User: The target is acylphosphatase from Eubacteriales: MNRYFIKVYGRVQGVGFRFNTEYLADHFSLTGWVKNCDDGTVEIEAQGQEDDIEAFKIKIQQGNRFIKVKDVYLKKIDVLYEEKSFRIIY

The starting nanobody is: ELQLVESGGGLVQAGGSLTVSCAASGRTFDIIKMGWSRQAPGKERELVAVITRYGIIAYADTVKGRFTISRDNAKNTLYLQMNSLKPEDTAMYYCAAVLADNPRVYYWGQGTQVTVSG

A model of the two together, with the target as the first chain:
């Protein structure tokens, strides 16, 4: 059980990235949150098993026709106990 | 309980190919994802590939383009086709699965050894 803060740079706002992130987090059994930031980046906290977080990181960076991830910053942070869902923060 | 049994490991020359298999039995209809991880002596275990029940697939960068994960749901068998093998791929290969009722718990097989010479 590990938790990571992830900051995502690129064409990642207004292109469905937060919904894609939530979809992937559910499929990899992660809890946490995703939000748009005023600087044009997206921030994520994701918690789960290390292999699931690695798969999640791989998939969110792939993007699609509209989502273009240029860079990510990733930092291990303390776990939160009793977190049960992954949600979009508005 | 869910049981996972790997097979198909062995010795292969660099540049060769090998398929490893994982037979699942028990609570197989509860599986939400399966995957392969590997551990070389003295190294940490690393993700190789994962497939979810809805068909989302991820590969580690070190194997992307060379390895293919697939699942036969009728046979409850997971496969890893390994092409263009390198000595660095030498490791014990473990099958893993996650059940819907406890998605934070990984079930592991006992592993199958893949040794790439050359």
């Amino acid at each position: 059980m590990n938790r990571y803060f992830i900051k995502v740079y690129g064409r990642v706002q207004g292109v469905g990235f937060r919904f894609n992130t939530e979809y992937l987090a559910d499929h990899f059994s992660l809890t946490g949150w995703v939000k748009n930031c005023d600087d044009g980046t997206v921030e994520i906290e994701a918690q789960g098993q290390e292999d699931d977080i690695e798969a999640f990181k791989i998939k969110i960076q792939q993007g699609n026709r509209f989502i273009k991830v240029k860079d990510v910053y990733l930092k291990k942070i303390d776990v939160l106990y009793e977190e049960k869902s992954f949600r979009i923060i508005y | 309980e869910l049981q996972l049994v790997e097979s198909g490991g062995g010795l292969v020359q660099a540049g060769g190919s090998l398929t490893v298999s994982c037979a699942a039995s028990g609570r197989t209809f509860d599986i939400i994802k399966m995957g392969w991880s590997r551990q070389a002596p003295g190294k940490e275990r690393e993700l190789v590939a994962v497939i979810t029940r809805y068909g989302i697939i991820a590969y580690a960068d070190t194997v992307k383009g060379r390895f293919t994960i697939s699942r036969d749901n009728a046979k409850n068998t997971l496969y890893l086709q390994m092409n263009s093998l390198k000595p660095e791929d030498t490791a014990m290969y473990y099958c893993a699965a996650v059940l819907a009722d406890n998605p934070r718990v990984y079930y592991w097989g006992q592993g199958t050894q893949v040794t790439v010479s050359g």

All structures and binding outcomes here are computed predictions, not measurements.

With residues numbered sequentially along each chain, describe how the nanobody's p.Tyr54Ala variant binds compared with the starting design.

Model: It is predicted to bind more tightly and becomes the working design. In CDR2, Tyr54 rests against target His27, whereas alanine only grazes His27 and Tyr23. Framework Leu47 also loses contact with target Asp51. The ring may fit awkwardly beside this helix, but the contacts alone do not explain the gain.

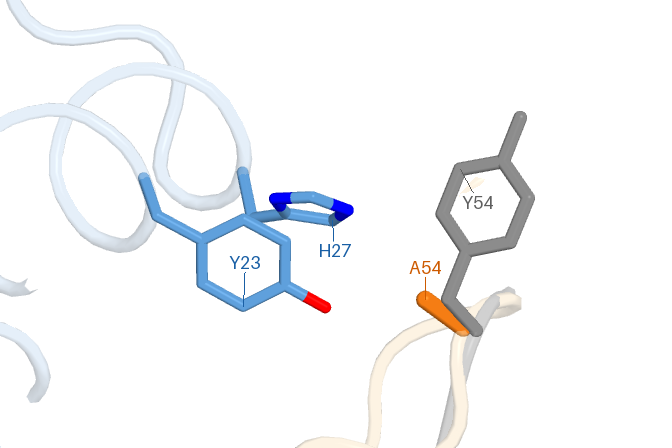
The p.Tyr54Ala substitution, with the old side chain gray, the new one orange, and target Tyr23 and His27 blue. Each close-up shows one of several predicted models, with close polar atoms joined by dashes; the text follows the consensus of the predictions, so the two can differ.

User: Can you tell me whether p.Tyr106Val damages the interface?

Model: Yes, predicted binding suffers badly, so Tyr106 stays. This CDR3 tyrosine lies against target Gln49, Asp51 and Asp52 and hydrogen-bonds to Asp52. Valine, short and unable to donate that bond, reaches only Gln49. Binder Leu47 regains target Asp51, but binder Lys33 loses its hydrogen bond to the target's Phe28 backbone.

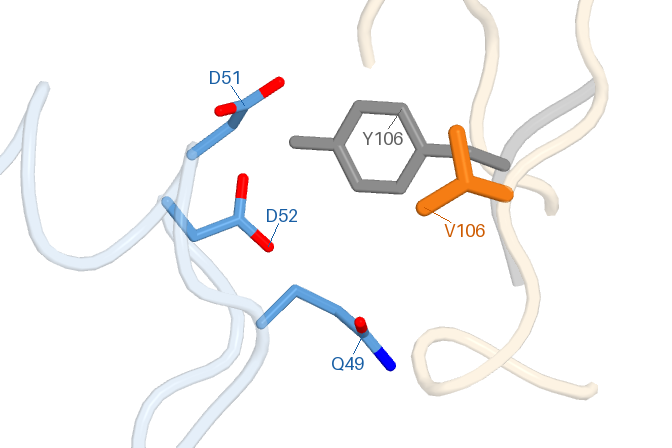
The p.Tyr106Val substitution beside target Gln49, Asp51 and Asp52.

User: Is p.Thr52Met an upgrade over the working design?

Model: No, it is a large predicted downgrade. Thr52 in CDR2 sits against target Phe28, and methionine reaches His27 too. However, binder Lys33 loses its backbone bond, while binder Ile56 and Ala58 part from target Leu24 and Ala55, respectively. The longer side chain probably displaces its neighbors.

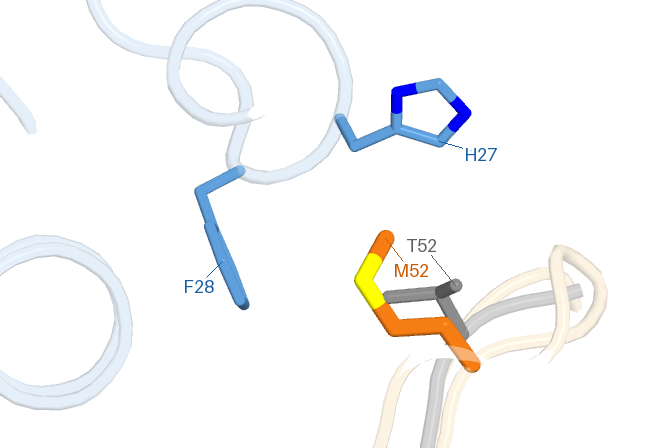
The p.Thr52Met substitution beside target His27 and Phe28.

User: Is p.Arg104Asn likely to harm binding?

Model: Yes, it is predicted to be harmful, so Arg104 stays. Both residues at this CDR3 position touch target Met1 and use their backbone to hydrogen-bond to target Gln49. These unchanged contacts do not explain the decline.

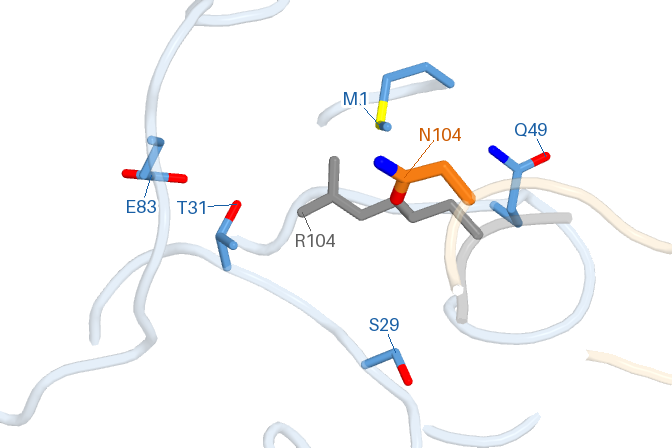
The p.Arg104Asn substitution near target Met1, Gln49 and Glu83.

User: Describe how the p.Thr52Trp candidate binds compared with the working design.

Model: It is predicted to bind far more weakly. Threonine fits against target Phe28, but with tryptophan the nanobody cannot be placed reliably. Together with the methionine result, this suggests that position 52 has little spare room.

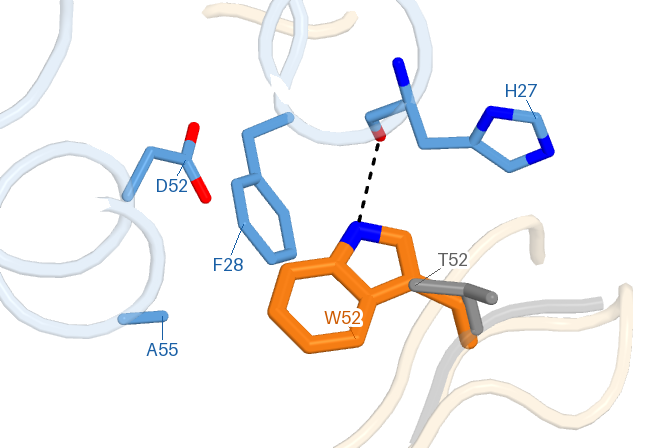
The p.Thr52Trp substitution near target His27, Phe28, Asp52 and Ala55.

User: Can you tell me whether p.Ile56Val damages the interface?

Model: Yes, binding is expected to suffer greatly. Ile56 in CDR2 nestles among target Tyr23, Leu24, His27, Phe28 and Lys59, bridging two helices. Valine is just one carbon smaller, yet retains only His27 and Phe28, and the salt bridge from framework Arg45 to target Asp51 disappears. It apparently underfills this largely nonpolar patch.

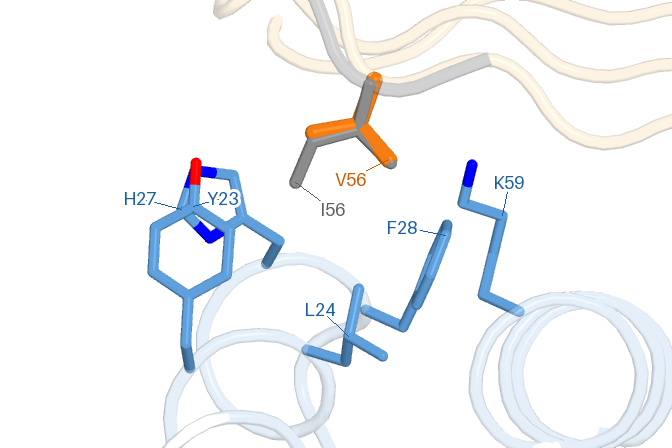
The p.Ile56Val substitution among target Tyr23, Leu24, His27, Phe28 and Lys59.

User: Is p.Tyr106Asn an upgrade for binding?

Model: No, it is a steep predicted downgrade. Asparagine gives up tyrosine's contacts with target Asp51 and Asp52 and scarcely reaches Gln49. As with valine, binder Leu47 gains target Asp51 while binder Lys33 loses its backbone bond. Polarity seems insufficient here without the length to reach the aspartates.

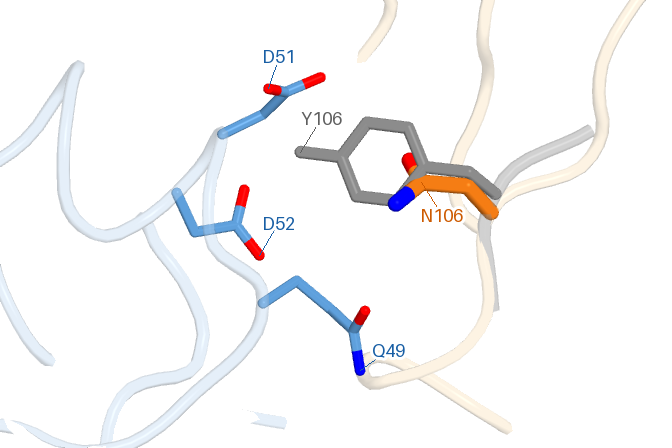
The p.Tyr106Asn substitution beside target Gln49, Asp51 and Asp52.

User: Is combining p.Lys33Val, p.Ala54Val, p.Tyr59Asp and p.Pro103Gln likely to be harmful?

Model: Yes, it is predicted to be very harmful, and no dependable binding arrangement emerges. Lys33 in CDR1 bonds to the target's Phe28 backbone and forms a salt bridge with Asp52; a valine side chain can do neither. Binder Ala54, Tyr59 and Pro103 only skim the target. Losing lysine is therefore a plausible cause, though this candidate does not isolate it.

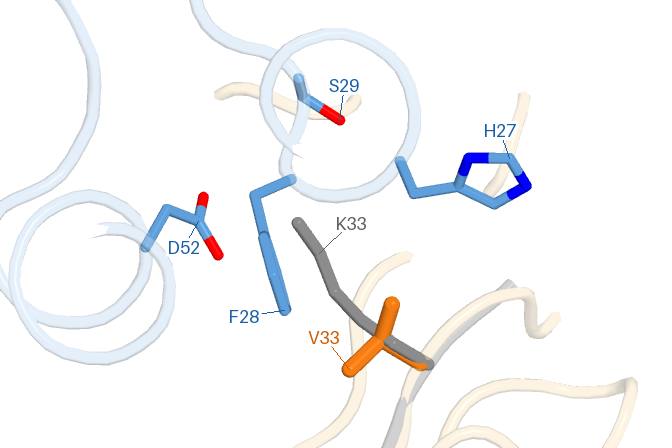
The p.Lys33Val substitution, overlaid on the earlier design's pose, near target His27, Phe28, Ser29 and Asp52.

User: Describe how the p.Ile56Leu candidate binds compared with the working design.

Model: Its modelled binding is weaker, so Ile56 stays. Leucine keeps target Tyr23 and His27 but loses Leu24, Phe28 and Lys59. Because the two side chains are equal in size and branch differently, shape appears to matter as well as hydrophobicity.

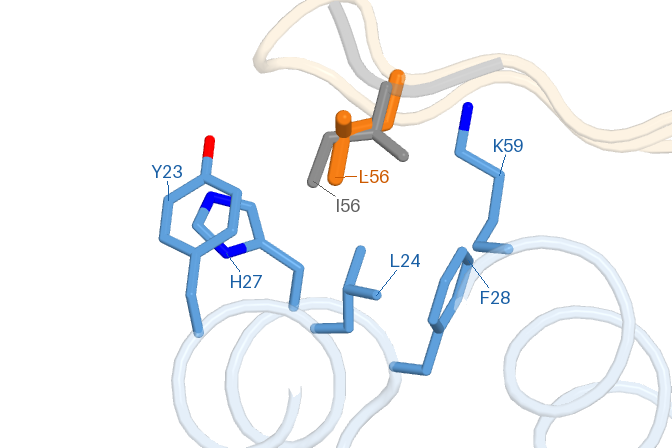
The p.Ile56Leu substitution among target Tyr23, Leu24, His27, Phe28 and Lys59.

User: Can you tell me whether p.Tyr106Arg damages the interface?

Model: No, it is predicted to benefit binding, and it joins Ala54 in the working design. Arginine replaces tyrosine's hydrogen bond to target Asp52 with a salt bridge. It gives up packing against the aspartates but still lies against target Gln49 and now hydrogen-bonds to it, as does the backbone of binder Pro103. A long, positive side chain seems well matched to this acidic patch, which valine and asparagine fail to reach.

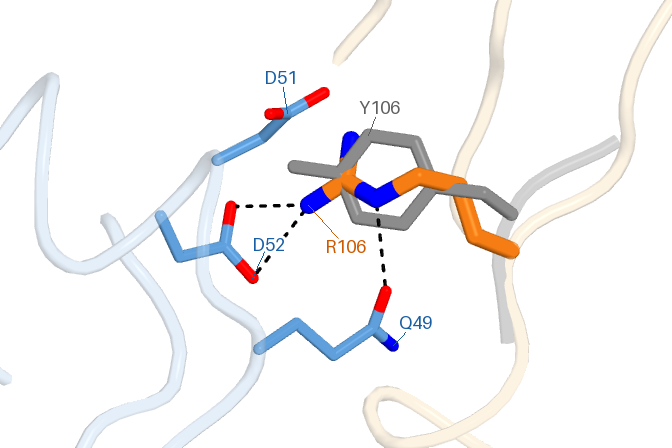
The p.Tyr106Arg substitution beside target Gln49, Asp51 and Asp52.

User: Is the combination of p.Val50Leu, p.Tyr59Phe, p.Arg104Ser and p.Arg106His an upgrade?

Model: No, it is a predicted downgrade and is set aside. In CDR2, Leu50 meets target Phe28 more fully than valine does, and Phe59, like tyrosine, only brushes target Ile58. Binder Lys33 also gains packing against Phe28. However, Ser104 keeps only the backbone bond to target Gln49, losing arginine's contact with Met1 and bond to the Glu83 backbone. His106 still touches Gln49 but forms neither the hydrogen bond nor the Asp52 salt bridge, and binder Pro103 loses its Gln49 bond. The polar losses may outweigh the added packing, though no single substitution can be blamed.

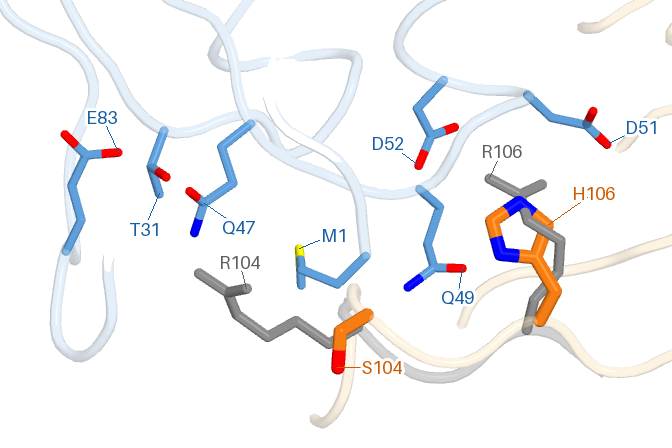
The p.Arg104Ser and p.Arg106His substitutions near target Met1, Gln49, Asp52 and Glu83.

User: Is p.Ile56Ala likely to harm binding?

Model: Yes, the predicted harm is severe, and the nanobody has no convincing placement. Alanine's methyl group probably cannot fill the space isoleucine occupies between the target's Tyr23 and Lys59 helices, consistent with the valine result.

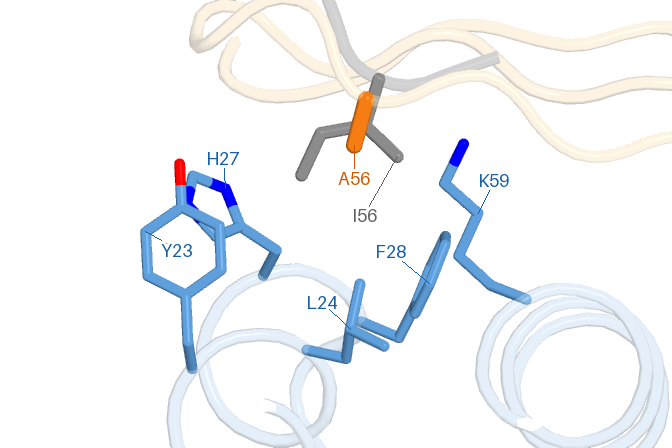
The p.Ile56Ala substitution among target Tyr23, Leu24, His27, Phe28 and Lys59.

User: Describe how a candidate with p.Lys33Arg, p.Val50Glu, p.Ile56Trp and p.Arg104Leu binds compared with the working design.

Model: It is predicted to bind far more weakly, with a structure too uncertain to assign contacts. Tryptophan may overfill isoleucine's site, glutamate brings a charge near nonpolar target Phe28 and Ala55, and leucine cannot reproduce arginine's bond to the target's Glu83 backbone. Their effects cannot be separated from each other or from that of Arg33.

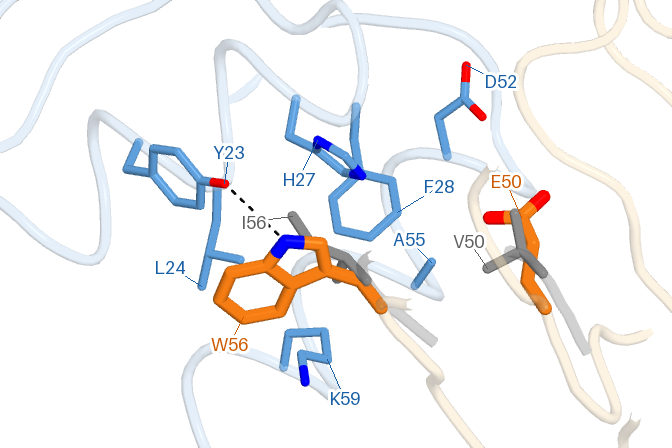
The p.Ile56Trp and p.Val50Glu substitutions near target Tyr23, His27, Phe28, Ala55 and Lys59.

User: Can you tell me whether p.Lys33Arg, p.Pro103Val, p.Arg104Asn and p.Val105Ala together damage the interface?

Model: No, they are predicted to benefit binding, and all four enter the working design. Arg33 preserves lysine's bonds to target Ser29, Asp52 and the Phe28 backbone, while adding a hydrogen bond to the His27 backbone and packing against Phe28. Its broad guanidinium group can serve several acceptors at once, which may suit this helix end.

In CDR3, Val103 rests against target Ser29, giving up proline's backbone bond to Gln49. Asn104 keeps its own backbone bond to Gln49 but loses target Met1 and Glu83, and Ala105, like valine, hardly touches Gln49. Arg33 is a plausible contributor, but it is not tested alone. Asn104 is unfavorable by itself in an earlier design and may simply be carried along.

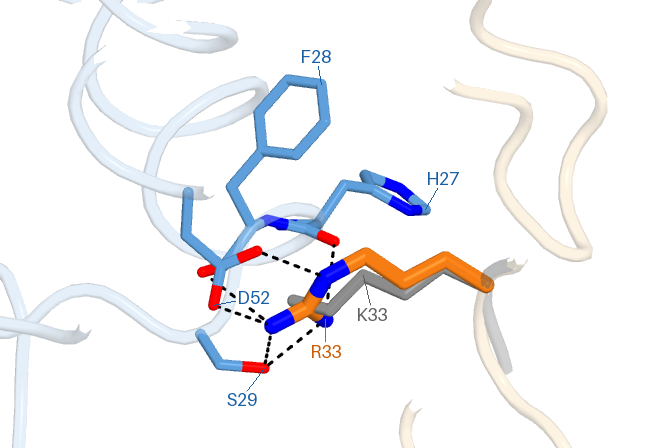
The p.Lys33Arg substitution beside target His27, Phe28, Ser29 and Asp52.

User: Is combining p.Arg33Tyr, p.Ile56Tyr, p.Ile57Trp and p.Arg106Asn an upgrade?

Model: No, it is a major predicted downgrade, without a reliable bound structure. It removes both arginines that pair with target Asp52. It also puts large rings at closely fitted position 56 and at position 57, whose backbone bonds to target Lys59. Lost charge pairing and crowding could both contribute.

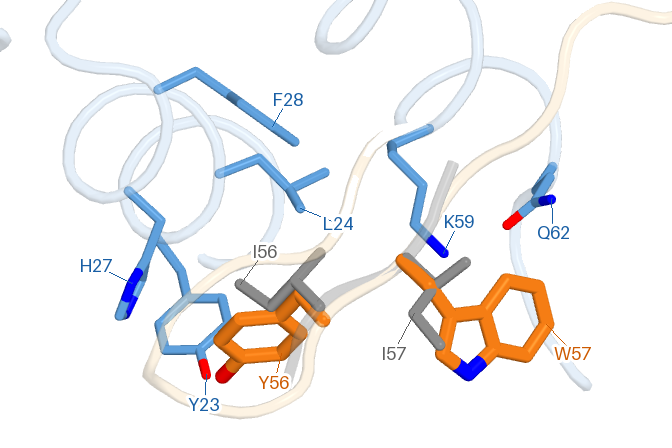
The p.Ile56Tyr and p.Ile57Trp substitutions, overlaid on the earlier design's pose, near target Tyr23, Phe28, Lys59 and Gln62.

User: Are p.Arg33Lys, p.Ile57Leu, p.Ala58Gly and p.Asn104Asp together likely to be harmful?

Model: Yes, they are expected to be very harmful, and the new contacts are uncertain. Glycine removes the CDR2 methyl group lying against target Ala55, Ile58 and Lys59 and may loosen the neighboring backbone at position 57. Lysine may forfeit arginine's extra contacts, while aspartate adds negative charge near an acidic surface. Any of these could matter.

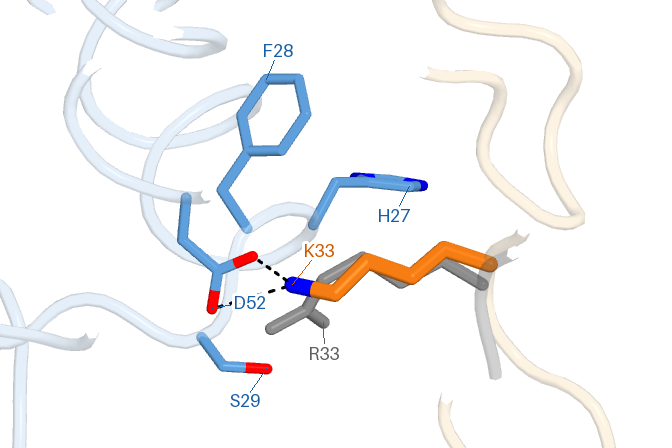
The p.Arg33Lys substitution beside target His27, Phe28, Ser29 and Asp52.

User: Describe how a candidate with p.Ala54His, p.Ile56Trp, p.Tyr59Phe and p.Val103Asn binds compared with the working design.

Model: Its computed binding is far weaker, and it finds no well-defined position on the target. Histidine restores bulk near target His27, and asparagine replaces the valine touching target Ser29. Every candidate with an aromatic residue at position 56 fares poorly, suggesting crowding, although each carries other substitutions too.

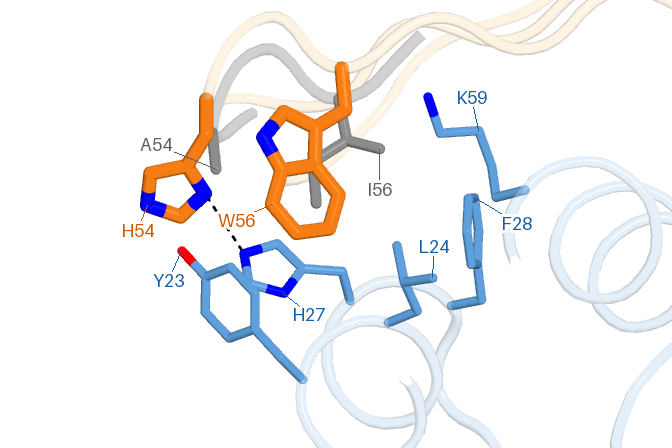
The p.Ile56Trp and p.Ala54His substitutions near target Tyr23, Leu24, His27, Phe28 and Lys59.

User: Can you tell me whether p.Asn104Glu damages the interface?

Model: No, predicted binding holds about level, and the working design keeps Asn104. Glutamate touches target Met1 but loses the backbone bond to Gln49. Meanwhile, binder Arg106 trades its Gln49 hydrogen bond for a salt bridge with target Asp51. The gains and losses may roughly cancel.

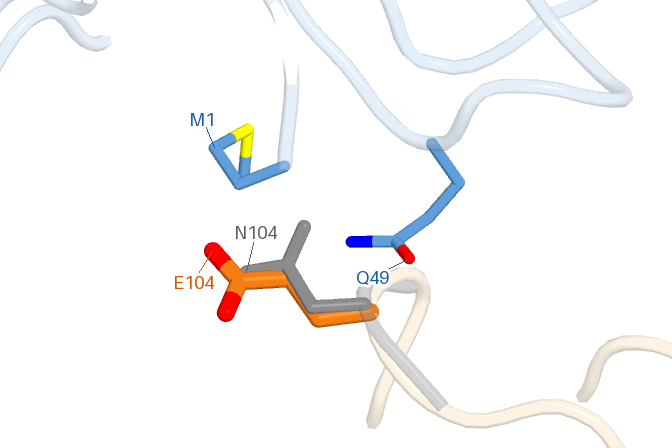
The p.Asn104Glu substitution beside target Met1 and Gln49.

User: Is p.Arg53Lys an upgrade over the working design?

Model: No, it is a predicted sideways move, so Arg53 stays. Neither residue at this CDR2 position makes a lasting target contact, and the charge is conserved. Binder Arg106 again exchanges its bond to target Gln49 for a salt bridge with Asp51, with no evident benefit.

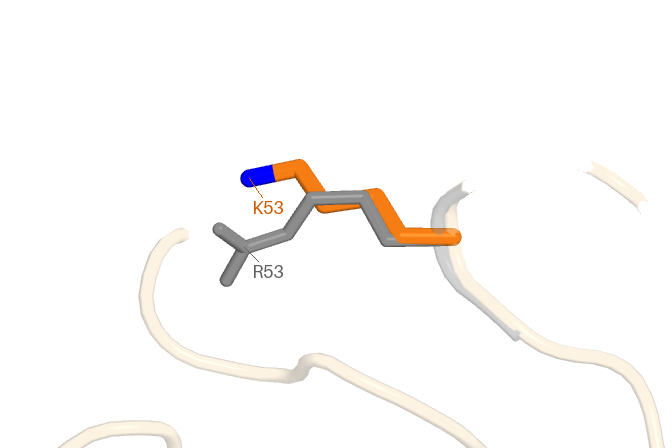
The p.Arg53Lys substitution, with no target residue close enough to be drawn.

User: Which design is best overall?

Model: It is the working design carrying p.Lys33Arg, p.Tyr54Ala, p.Pro103Val, p.Arg104Asn, p.Val105Ala and p.Tyr106Arg. It is predicted to bind far better than the starting nanobody, with a confidently modelled interface.

Its sequence is: ELQLVESGGGLVQAGGSLTVSCAASGRTFDIIRMGWSRQAPGKERELVAVITRAGIIAYADTVKGRFTISRDNAKNTLYLQMNSLKPEDTAMYYCAAVLADNVNARYWGQGTQVTVSG

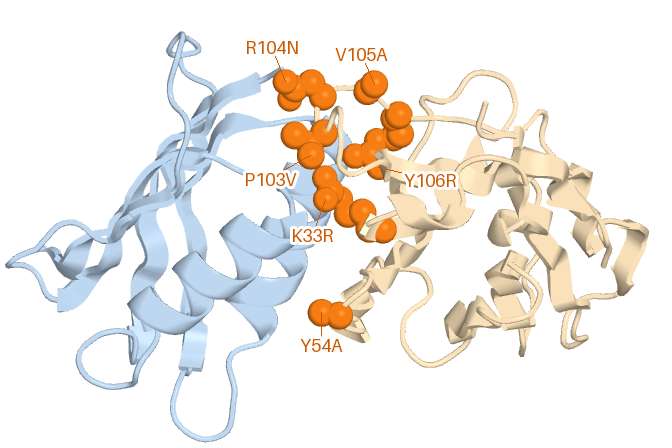
The whole final complex, with the target pale blue, the binder pale orange, and side chains that differ from the start as orange spheres.

User: What does this target want from a binder?

Model: The predictions favor long, positive hydrogen-bond donors around target Asp52. Binder Arg106 links that residue with target Gln49, while binder Arg33 links it with Ser29 and the backbone of His27 and Phe28. The evidence is more direct for Arg106, which is tested alone.

Against the target's helices, they favor a closely fitted CDR2: isoleucine at 56, compact threonine at 52, and alanine over tyrosine at 54. Binder Leu47, Ala58 and Val103 add packing, and positions 57 and 104 supply backbone hydrogen bonds, though their side-chain preferences are less clear.

They argue against bulk at 52, smaller or differently branched residues at 56, probably aromatic rings there too, and short side chains at 106 that cannot reach target Asp52.